Student: The nanobody covers a stretch of exposed strands and neighbouring loops on an ASCH domain-containing protein from Geodermatophilus. Its residues are numbered sequentially, without an antibody scheme.
The target is MHRRYGLRTVALSGVDATGRRQTDHVLEGRKTAVVRPLLNPDGSTDPVERPGELLLAVDHAGRSVAVLRVETAGIAALDGLEEALRRADDPDADGHTAWAQTRRQEWSAAGHPVDGTAPVVWVRFQVIGRDDPETDGEP
The starting nanobody is QVQLVESGGGLVQAEGSLRLSCLVSGDVPDLYGAGWYRQAPGKQREFVARIFGDSDTKYADSVRGRFTISKDNSKKTLYLQMGSLQPEDTAVYYCRLELSRSYWGQGTQVTVSS

Computed backbone of the complex, before any changes:
């Protein structure tokens, strides 16, 4: 479990099916969920995010871009994730199969290969703070 | 509905100090994305300072070392402590709150006389 400033981080380094960054969707209010594998590559698990827990969204460049508050979270098989959660994770994906393939490719590239039966953690959230876009997060 | 109200502006002599406040009202969370901007006559609005998360602060170069941003989440209030004020700090100061969208106050005038 990665932390920054005492908050659990959410790595949003990927893009959606249209090539837009996941962080852009979050900051625009269109992405309201994240999905991660339950098992780490070493076989361990991190605790499921709890309602009210604060998360720190981190973009592809390692910058902290938003504070999220968890609304709900749970566990499901990747292939069995409800359509509403899939859409909250990626509103532009063309169906569950394309969405799941994109997620699996992203996770595999990050060292977390899974198949469609793998348990995943889903987290619904609210954005409760954004970094100021006019500073763009640069020093 | 979210409203931001700045206060604490006024006329001050050069080298003086002033503290701005921004009271956030409405159904809002703690202040995890908030900042100050200013606009002098005939100039574009410019970034002054922002706080992100609990304590991650950034400042424009022109104010670093002289201004301090802070907040009190229990009062839903953002602060800007301004020290060593110079005539070039004369501007309307705006607070900004970054939730899923941006919210702005109406501004408070700061005038620094030489």
């Amino acid at each position: 479990m990665h932390r920054r400033y005492g908050l659990r981080t959410v790595a949003l380094s990927g893009v959606d099916a249209t090539g837009r960054r996941q962080t852009d969707h979050v900051l625009e209010g269109r992405k309201t969920a994240v999905v991660r594998p339950l098992l780490n590559p070493d076989g361990s698990t991190d605790p499921v995010e709890r309602p009210g827990e604060l998360l720190l969204a981190v973009d592809h460049a390692g910058r902290s871009v938003a504070v999220l508050r968890v609304e709900t979270a749970g566990i499901a098989a990747l292939d069995g994730l409800e359509e509403a959660l899939r859409r909250a994770d990626d509103p532009d994906a063309d169906g569950h199969t394309a969405w799941a393939q994109t997620r699996r490719q992203e996770w595999s590239a990050a060292g977390h290969p899974v198949d469609g039966t793998a348990p995943v953690v889903w987290v619904r959230f609210q954005v409760i703070g954004r970094d100021d876009p006019e500073t763009d997060g640069e020093p | 509905q979210v409203q931001l109200v700045e206060s604490g502006g006024g006329l001050v002599q050069a080298e003086g100090s002033l503290r701005l406040s921004c009271l956030v009202s409405g159904d809002v969370p703690d202040l995890y994305g908030a900042g100050w901007y200013r606009q002098a006559p005939g100039k574009q609005r410019e970034f002054v300072a922002r706080i992100f998360g609990d304590s991650d602060t950034k400042y424009a170069d022109s104010v670093r070392g002289r201004f301090t941003i802070s907040k009190d989440n229990s009062k839903k209030t953002l602060y800007l402590q301004m020290g060593s004020l110079q005539p070039e700090d004369t501007a309307v100061y705006y607070c900004r709150l970054e939730l899923s969208r941006s919210y702005w106050g109406q501004g408070t005038q700061v005038t620094v006389s030489s």

Tutor: That surface combines nonpolar side chains, such as V67 and I128, with charged ones, such as R130, D131 and D132. All structures and binding outcomes here are computed, and none is measured in an assay. Each variant is compared with the incumbent, the best design so far.

Student: In the binder's CDR2, G53 grazes target V67, and in CDR3 the backbone of L99 hydrogen-bonds to target R130. Does G53Y with L99W impair binding?

Tutor: Yes, predicted binding is impaired, and the model cannot place the variant reliably. Two large rings may crowd the interface, but either mutation could be responsible.

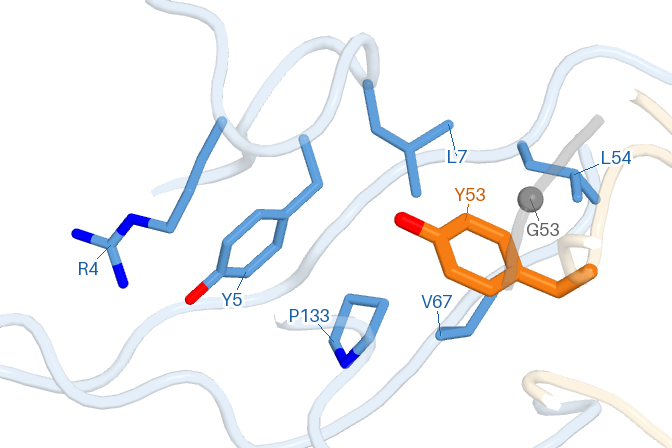
G53Y near target Y5, L54 and V67, with the old side chain gray, the new one orange and target residues blue. These views use one predicted model apiece and draw its polar contacts as dashes; the text goes by what most predictions agree on, which may be fewer bonds.

Student: Binder D56 in CDR2 brushes target Y5, while S102 in CDR3 hydrogen-bonds to target R130. Is D56R with S102G likely to gain or lose affinity?

Tutor: It is predicted to lose affinity, with no dependable pose. Glycine removes serine's hydroxyl, and arginine reverses a charge; their effects cannot be separated here.

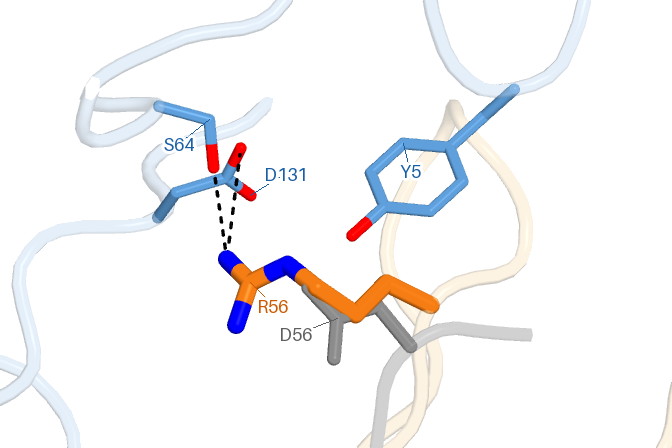
D56R with target Y5, S64 and D131.

Student: The binder's CDR1 rests Y32 against target L54, V67 and I128. Which binds more strongly, Y32F or the incumbent?

Tutor: The incumbent, according to the prediction. The variant's placement is uncertain. Only a hydroxyl disappears, and the listed contacts do not explain why that matters.

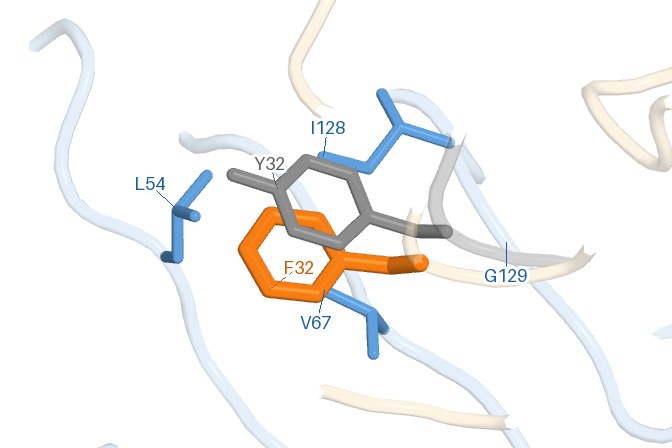
Y32F with target L54, V67, I128 and G129.

Student: Next door, binder G33 lightly touches target G129 and R130. Would G33F hurt the grip?

Tutor: Yes, it is expected to weaken binding, and no convincing complex emerges. Glycine probably lets the two backbones approach closely, leaving little room for a ring.

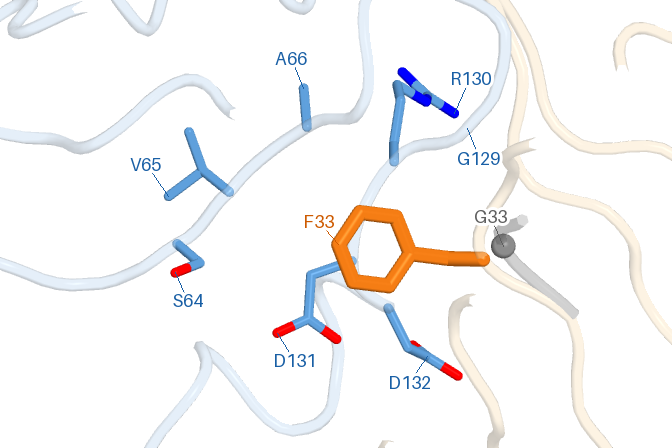
G33F laid onto the earlier design's pose, with target G129, R130 and D131.

Student: Binder L99 bonds to target R130 through its backbone. What does L99G alone do to engagement?

Tutor: The model suggests weaker engagement, without a trustworthy pose. Glycine could still make that bond, so perhaps leucine helps hold CDR3 in the shape needed for it.

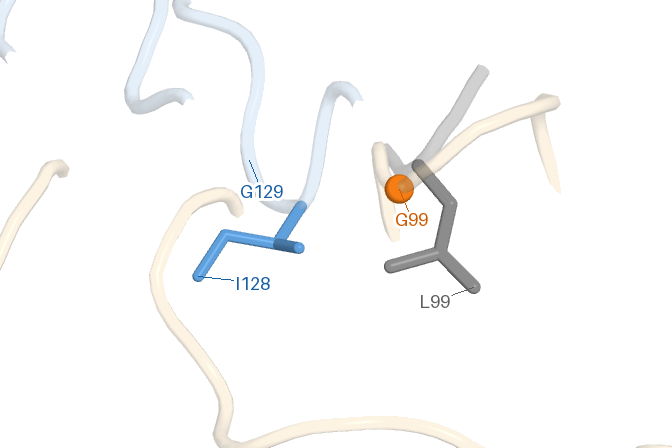
L99G with target I128 and G129.

Student: F52 in the binder's CDR2 lies against target L56, S64 through V67, R130 and D131. Does F52Y leave binding better or worse?

Tutor: Worse, in the prediction, and the binding geometry is unresolved. In such a closely surrounded position, the extra hydroxyl may lack space or a partner.

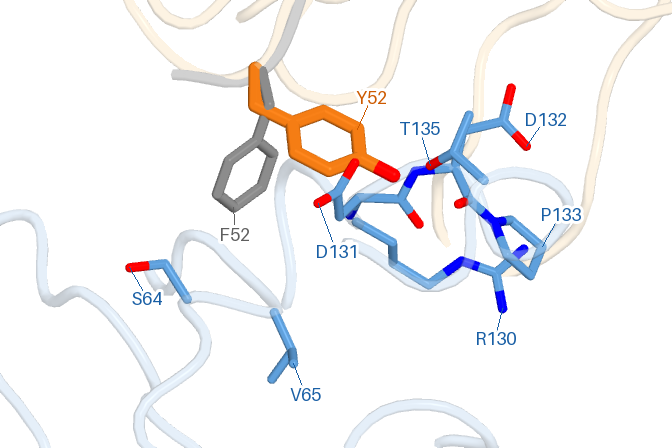
F52Y laid onto the earlier design's pose, with target S64, V65, R130 and D131.

Student: Also in CDR2, binder R50 forms a salt bridge with target D131 and leans on D132. Does R50D impair binding?

Tutor: Yes, modelled binding suffers, and the variant finds no clear position. An aspartate facing two target aspartates probably turns attraction into repulsion.

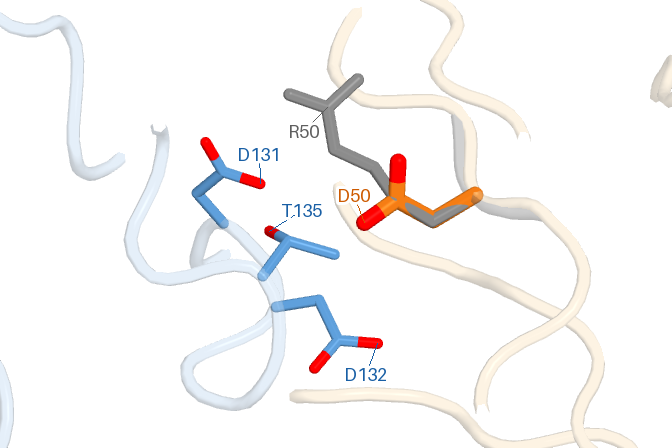
R50D laid onto the earlier design's pose, with target D131, D132 and T135.

Student: Back at binder G53, with its faint contact to target V67, is G53I likely to gain or lose affinity?

Tutor: It is predicted to gain affinity, so G53I becomes the incumbent. The isoleucine packs against target V67 and D131, and its backbone hydrogen-bonds to D131. A branched, nonpolar side chain plausibly fills space that glycine leaves empty.

The pose also shifts. Binder Y32 trades target L54 for G129, binder R50 gains a hydrogen bond to target T135, and binder F52 reaches target P133. In the binder's framework, Y37 loses its hydrogen bond to target D132, and F47 leaves target T135.

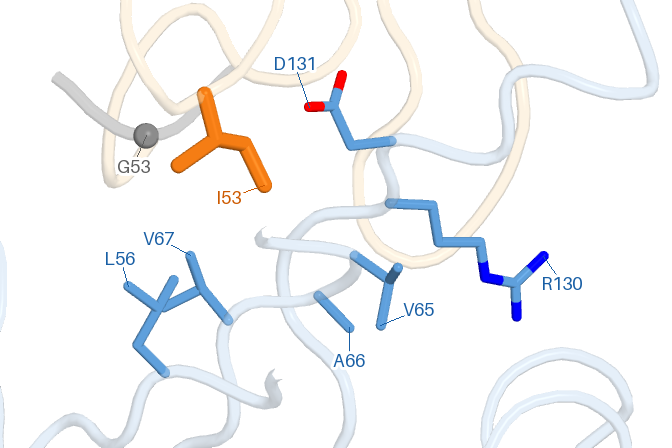
G53I with target V65, A66, V67 and D131.

Student: Binder Y32 now sits against target V67, I128 and G129. How does Y32I rank against the new incumbent?

Tutor: The incumbent is predicted to bind far more strongly, and the variant has no reliable pose. Being nonpolar seems insufficient here; isoleucine may lack the reach and flat face of a ring.

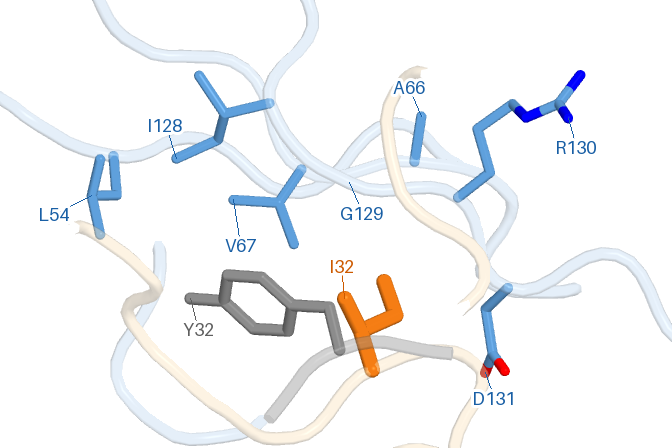
Y32I with target V67, I128 and G129.

Student: Binder G33 now skims target R130 and D131, and K58 in CDR2 forms a salt bridge with target D136. Would G33F with K58P hurt the grip?

Tutor: Yes, predicted binding is much weaker, with no settled arrangement. Phenylalanine may crowd the target, while proline removes a charge and constrains the backbone. This pair cannot apportion the loss.

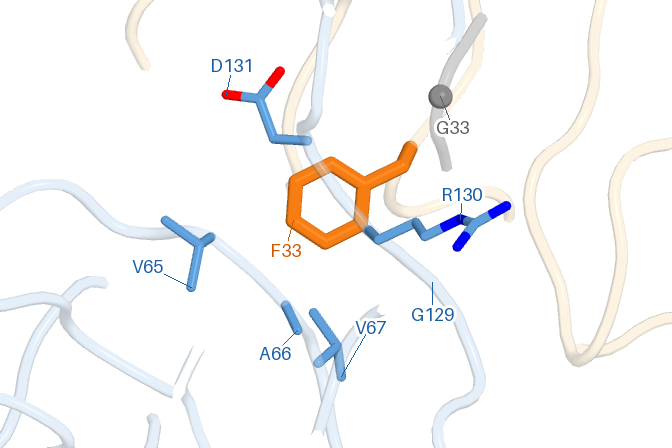
G33F with target G129, R130 and D131.

Student: What happens to engagement with G33F alone, replacing that same light contact with target R130 and D131?

Tutor: The model expects far weaker engagement and cannot dock it convincingly. The ring is unfavorable both before and after the pose shift, which supports the idea that space is tight.

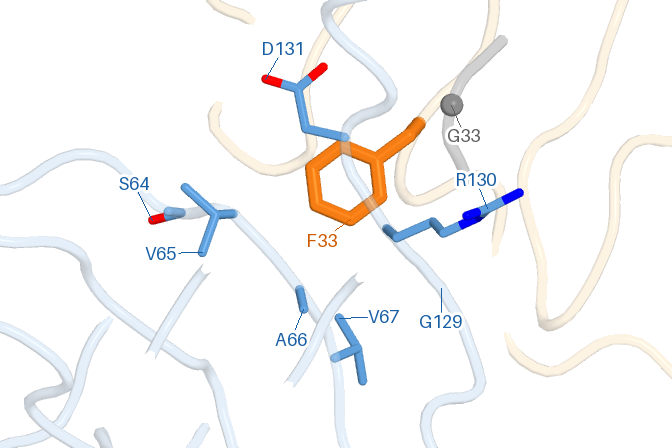
G33F with target V67, G129, R130 and D131.

Student: With I53 in the binder and Y32 against target V67, I128 and G129, does Y32F leave binding better or worse?

Tutor: Much worse, as computed, and again the placement is uncertain. This arrangement seems to depend on tyrosine, although no hydrogen bond from its hydroxyl is evident.

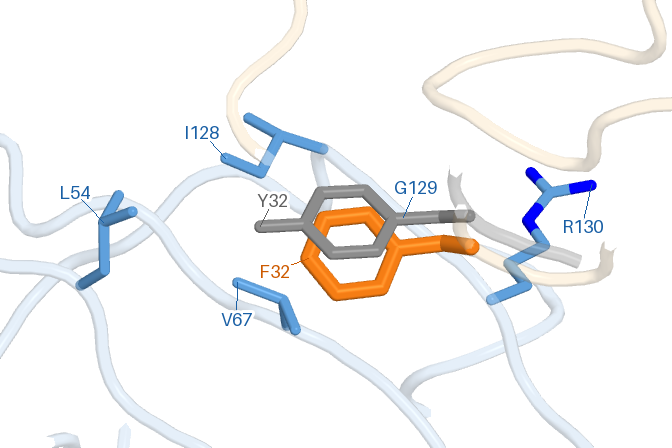
Y32F with target V67, I128 and G129.

Student: In the incumbent's CDR3, R96 only brushes target T135, and L99 grazes target I128, G129 and R130. Does R96N with L99W impair binding?

Tutor: Yes, severely in the prediction, leaving no credible pose. Such faint contacts explain little. Losing a positive charge near an acidic loop or distorting CDR3 could matter, but L99W appears only alongside other mutations, so its own effect is unclear.

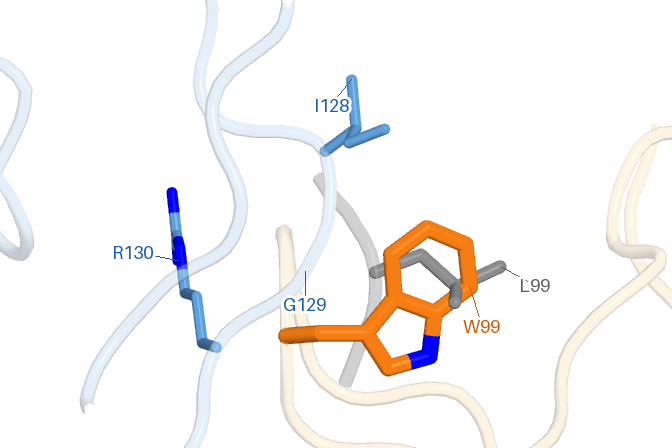
L99W laid onto the earlier design's pose, with target I128, G129 and R130.

Student: Take binder K58 and its salt bridge to target D136. Is K58P alone likely to gain or lose affinity?

Tutor: A large loss is predicted, with no well-defined complex. Proline cannot make the salt bridge and may also disturb the binder's backbone. So each half of the G33F and K58P pair is unfavorable by itself.

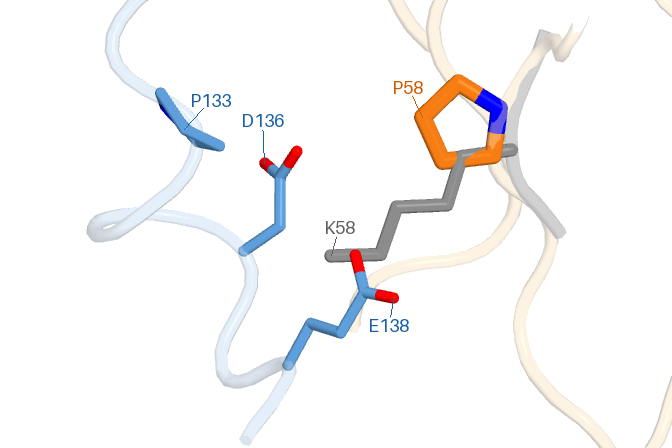
K58P laid onto the earlier design's pose, with target P133, D136 and E138.

Student: Binder F52 now packs against target D131 and P133, and in CDR3 the backbone of S100 hydrogen-bonds to target R130. Rank F52G with S100D against the incumbent.

Tutor: The variant appears stronger in the model and becomes the incumbent, keeping I53. Binder G52 only grazes target D131, and binder D100 lightly touches target V127 through R130.

The pose shifts, and binder G33 gains a backbone-to-backbone hydrogen bond with target R130. Binder Y37 regains its bond to target D132, and binder R50 settles against D132 while losing its bond to T135. Binder P29 and D54 lose their packing on target I128 and Y5, respectively.

Removing the ring may let the backbones approach, which would fit the trouble with the larger F52Y. Aspartate could also suit target R130, though it forms no salt bridge. Neither mutation can take the credit alone.

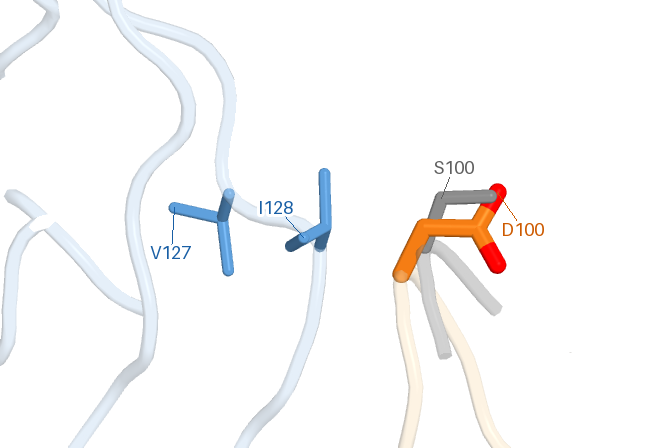
S100D with target V127 and I128.

Student: In this incumbent, binder Y32 still packs against target V67, I128 and G129. Would Y32F hurt the grip?

Tutor: No, it is predicted to improve it, and this variant becomes the incumbent. Binder F32 only brushes target G129 and R130, but its CDR1 neighbours move in: P29 returns to target I128, and L31 packs against target Y5 and V67. Meanwhile, the binder loses the Y37 bond and R50 packing at target D132, and a salt bridge from its D54 to target R4.

The benefit may come from CDR1 resettling. Since the same mutation is unfavorable in both earlier settings, its value seems to depend on F52G, S100D or both.

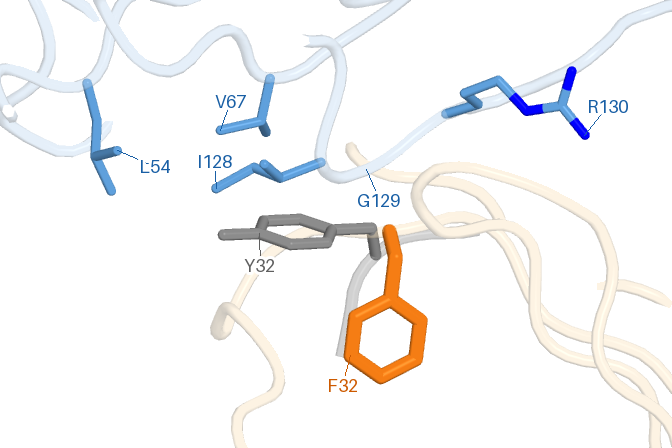
Y32F with target V67, I128, G129 and R130.

Student: Binder I53 now lies against target S64, V65, A66 and D131, with its backbone bonded to D131. What does I53Q do to engagement?

Tutor: Far weaker engagement is predicted, and the pose becomes unreliable. Glutamine could keep the backbone bond, so the likely problem is a flexible, polar side chain replacing compact, nonpolar packing.

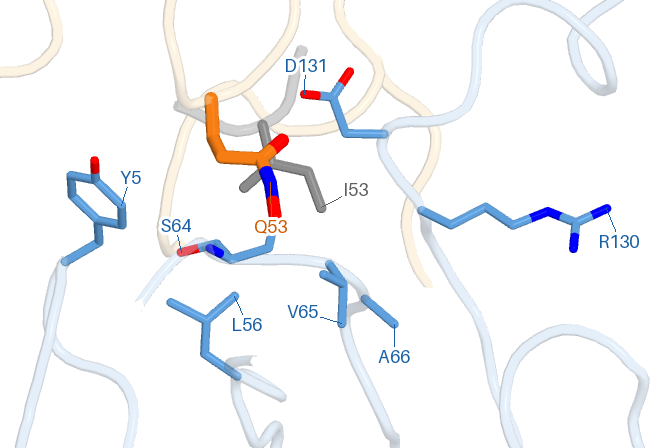
I53Q with target S64, V65, A66 and D131.

Student: Which design comes out best overall?

Tutor: The one carrying Y32F, F52G, G53I and S100D. It is predicted to bind far better than the start, with a confidently modelled interface.
Its sequence is QVQLVESGGGLVQAEGSLRLSCLVSGDVPDLFGAGWYRQAPGKQREFVARIGIDSDTKYADSVRGRFTISKDNSKKTLYLQMGSLQPEDTAVYYCRLELDRSYWGQGTQVTVSS

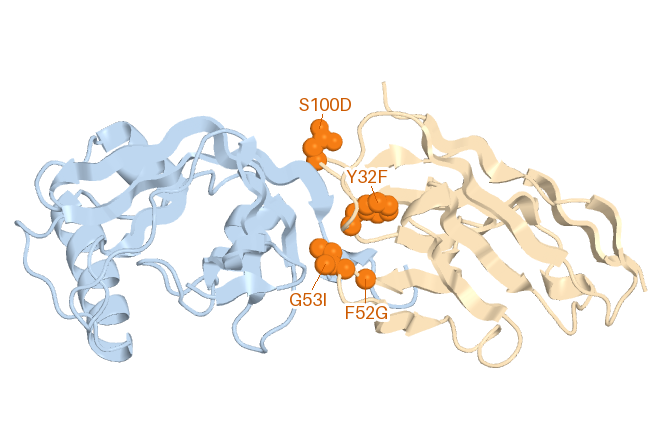
The whole final complex, with the target pale blue, the binder pale orange and side chains that differ from the start as orange spheres.

Student: So what does this target want from a binder?

Tutor: The predictions favor close backbone contact at target R130. Binder G33, E98 and L99 all hydrogen-bond to it through their backbones, and E98 adds a salt bridge. Target D131 and D136 favor positive partners, supplied by binder R50 and K58.

They also favor isoleucine at binder position 53, against target S64 through A66 and D131, with binder D54 hydrogen-bonding to target Y5 and S64 nearby. Nonpolar binder residues P29 and L31 cover target I128, Y5 and V67. Glycine at binder 52 and aspartate at 100 are supported as a pair, and phenylalanine at 32 is favored only with that pair present.

On the binder, the predictions argue against a bulky ring at 33, a negative charge at 50, glutamine at 53 and proline at 58. In the settings tried, they also disfavor isoleucine at 32, tyrosine at 52 and glycine at 99.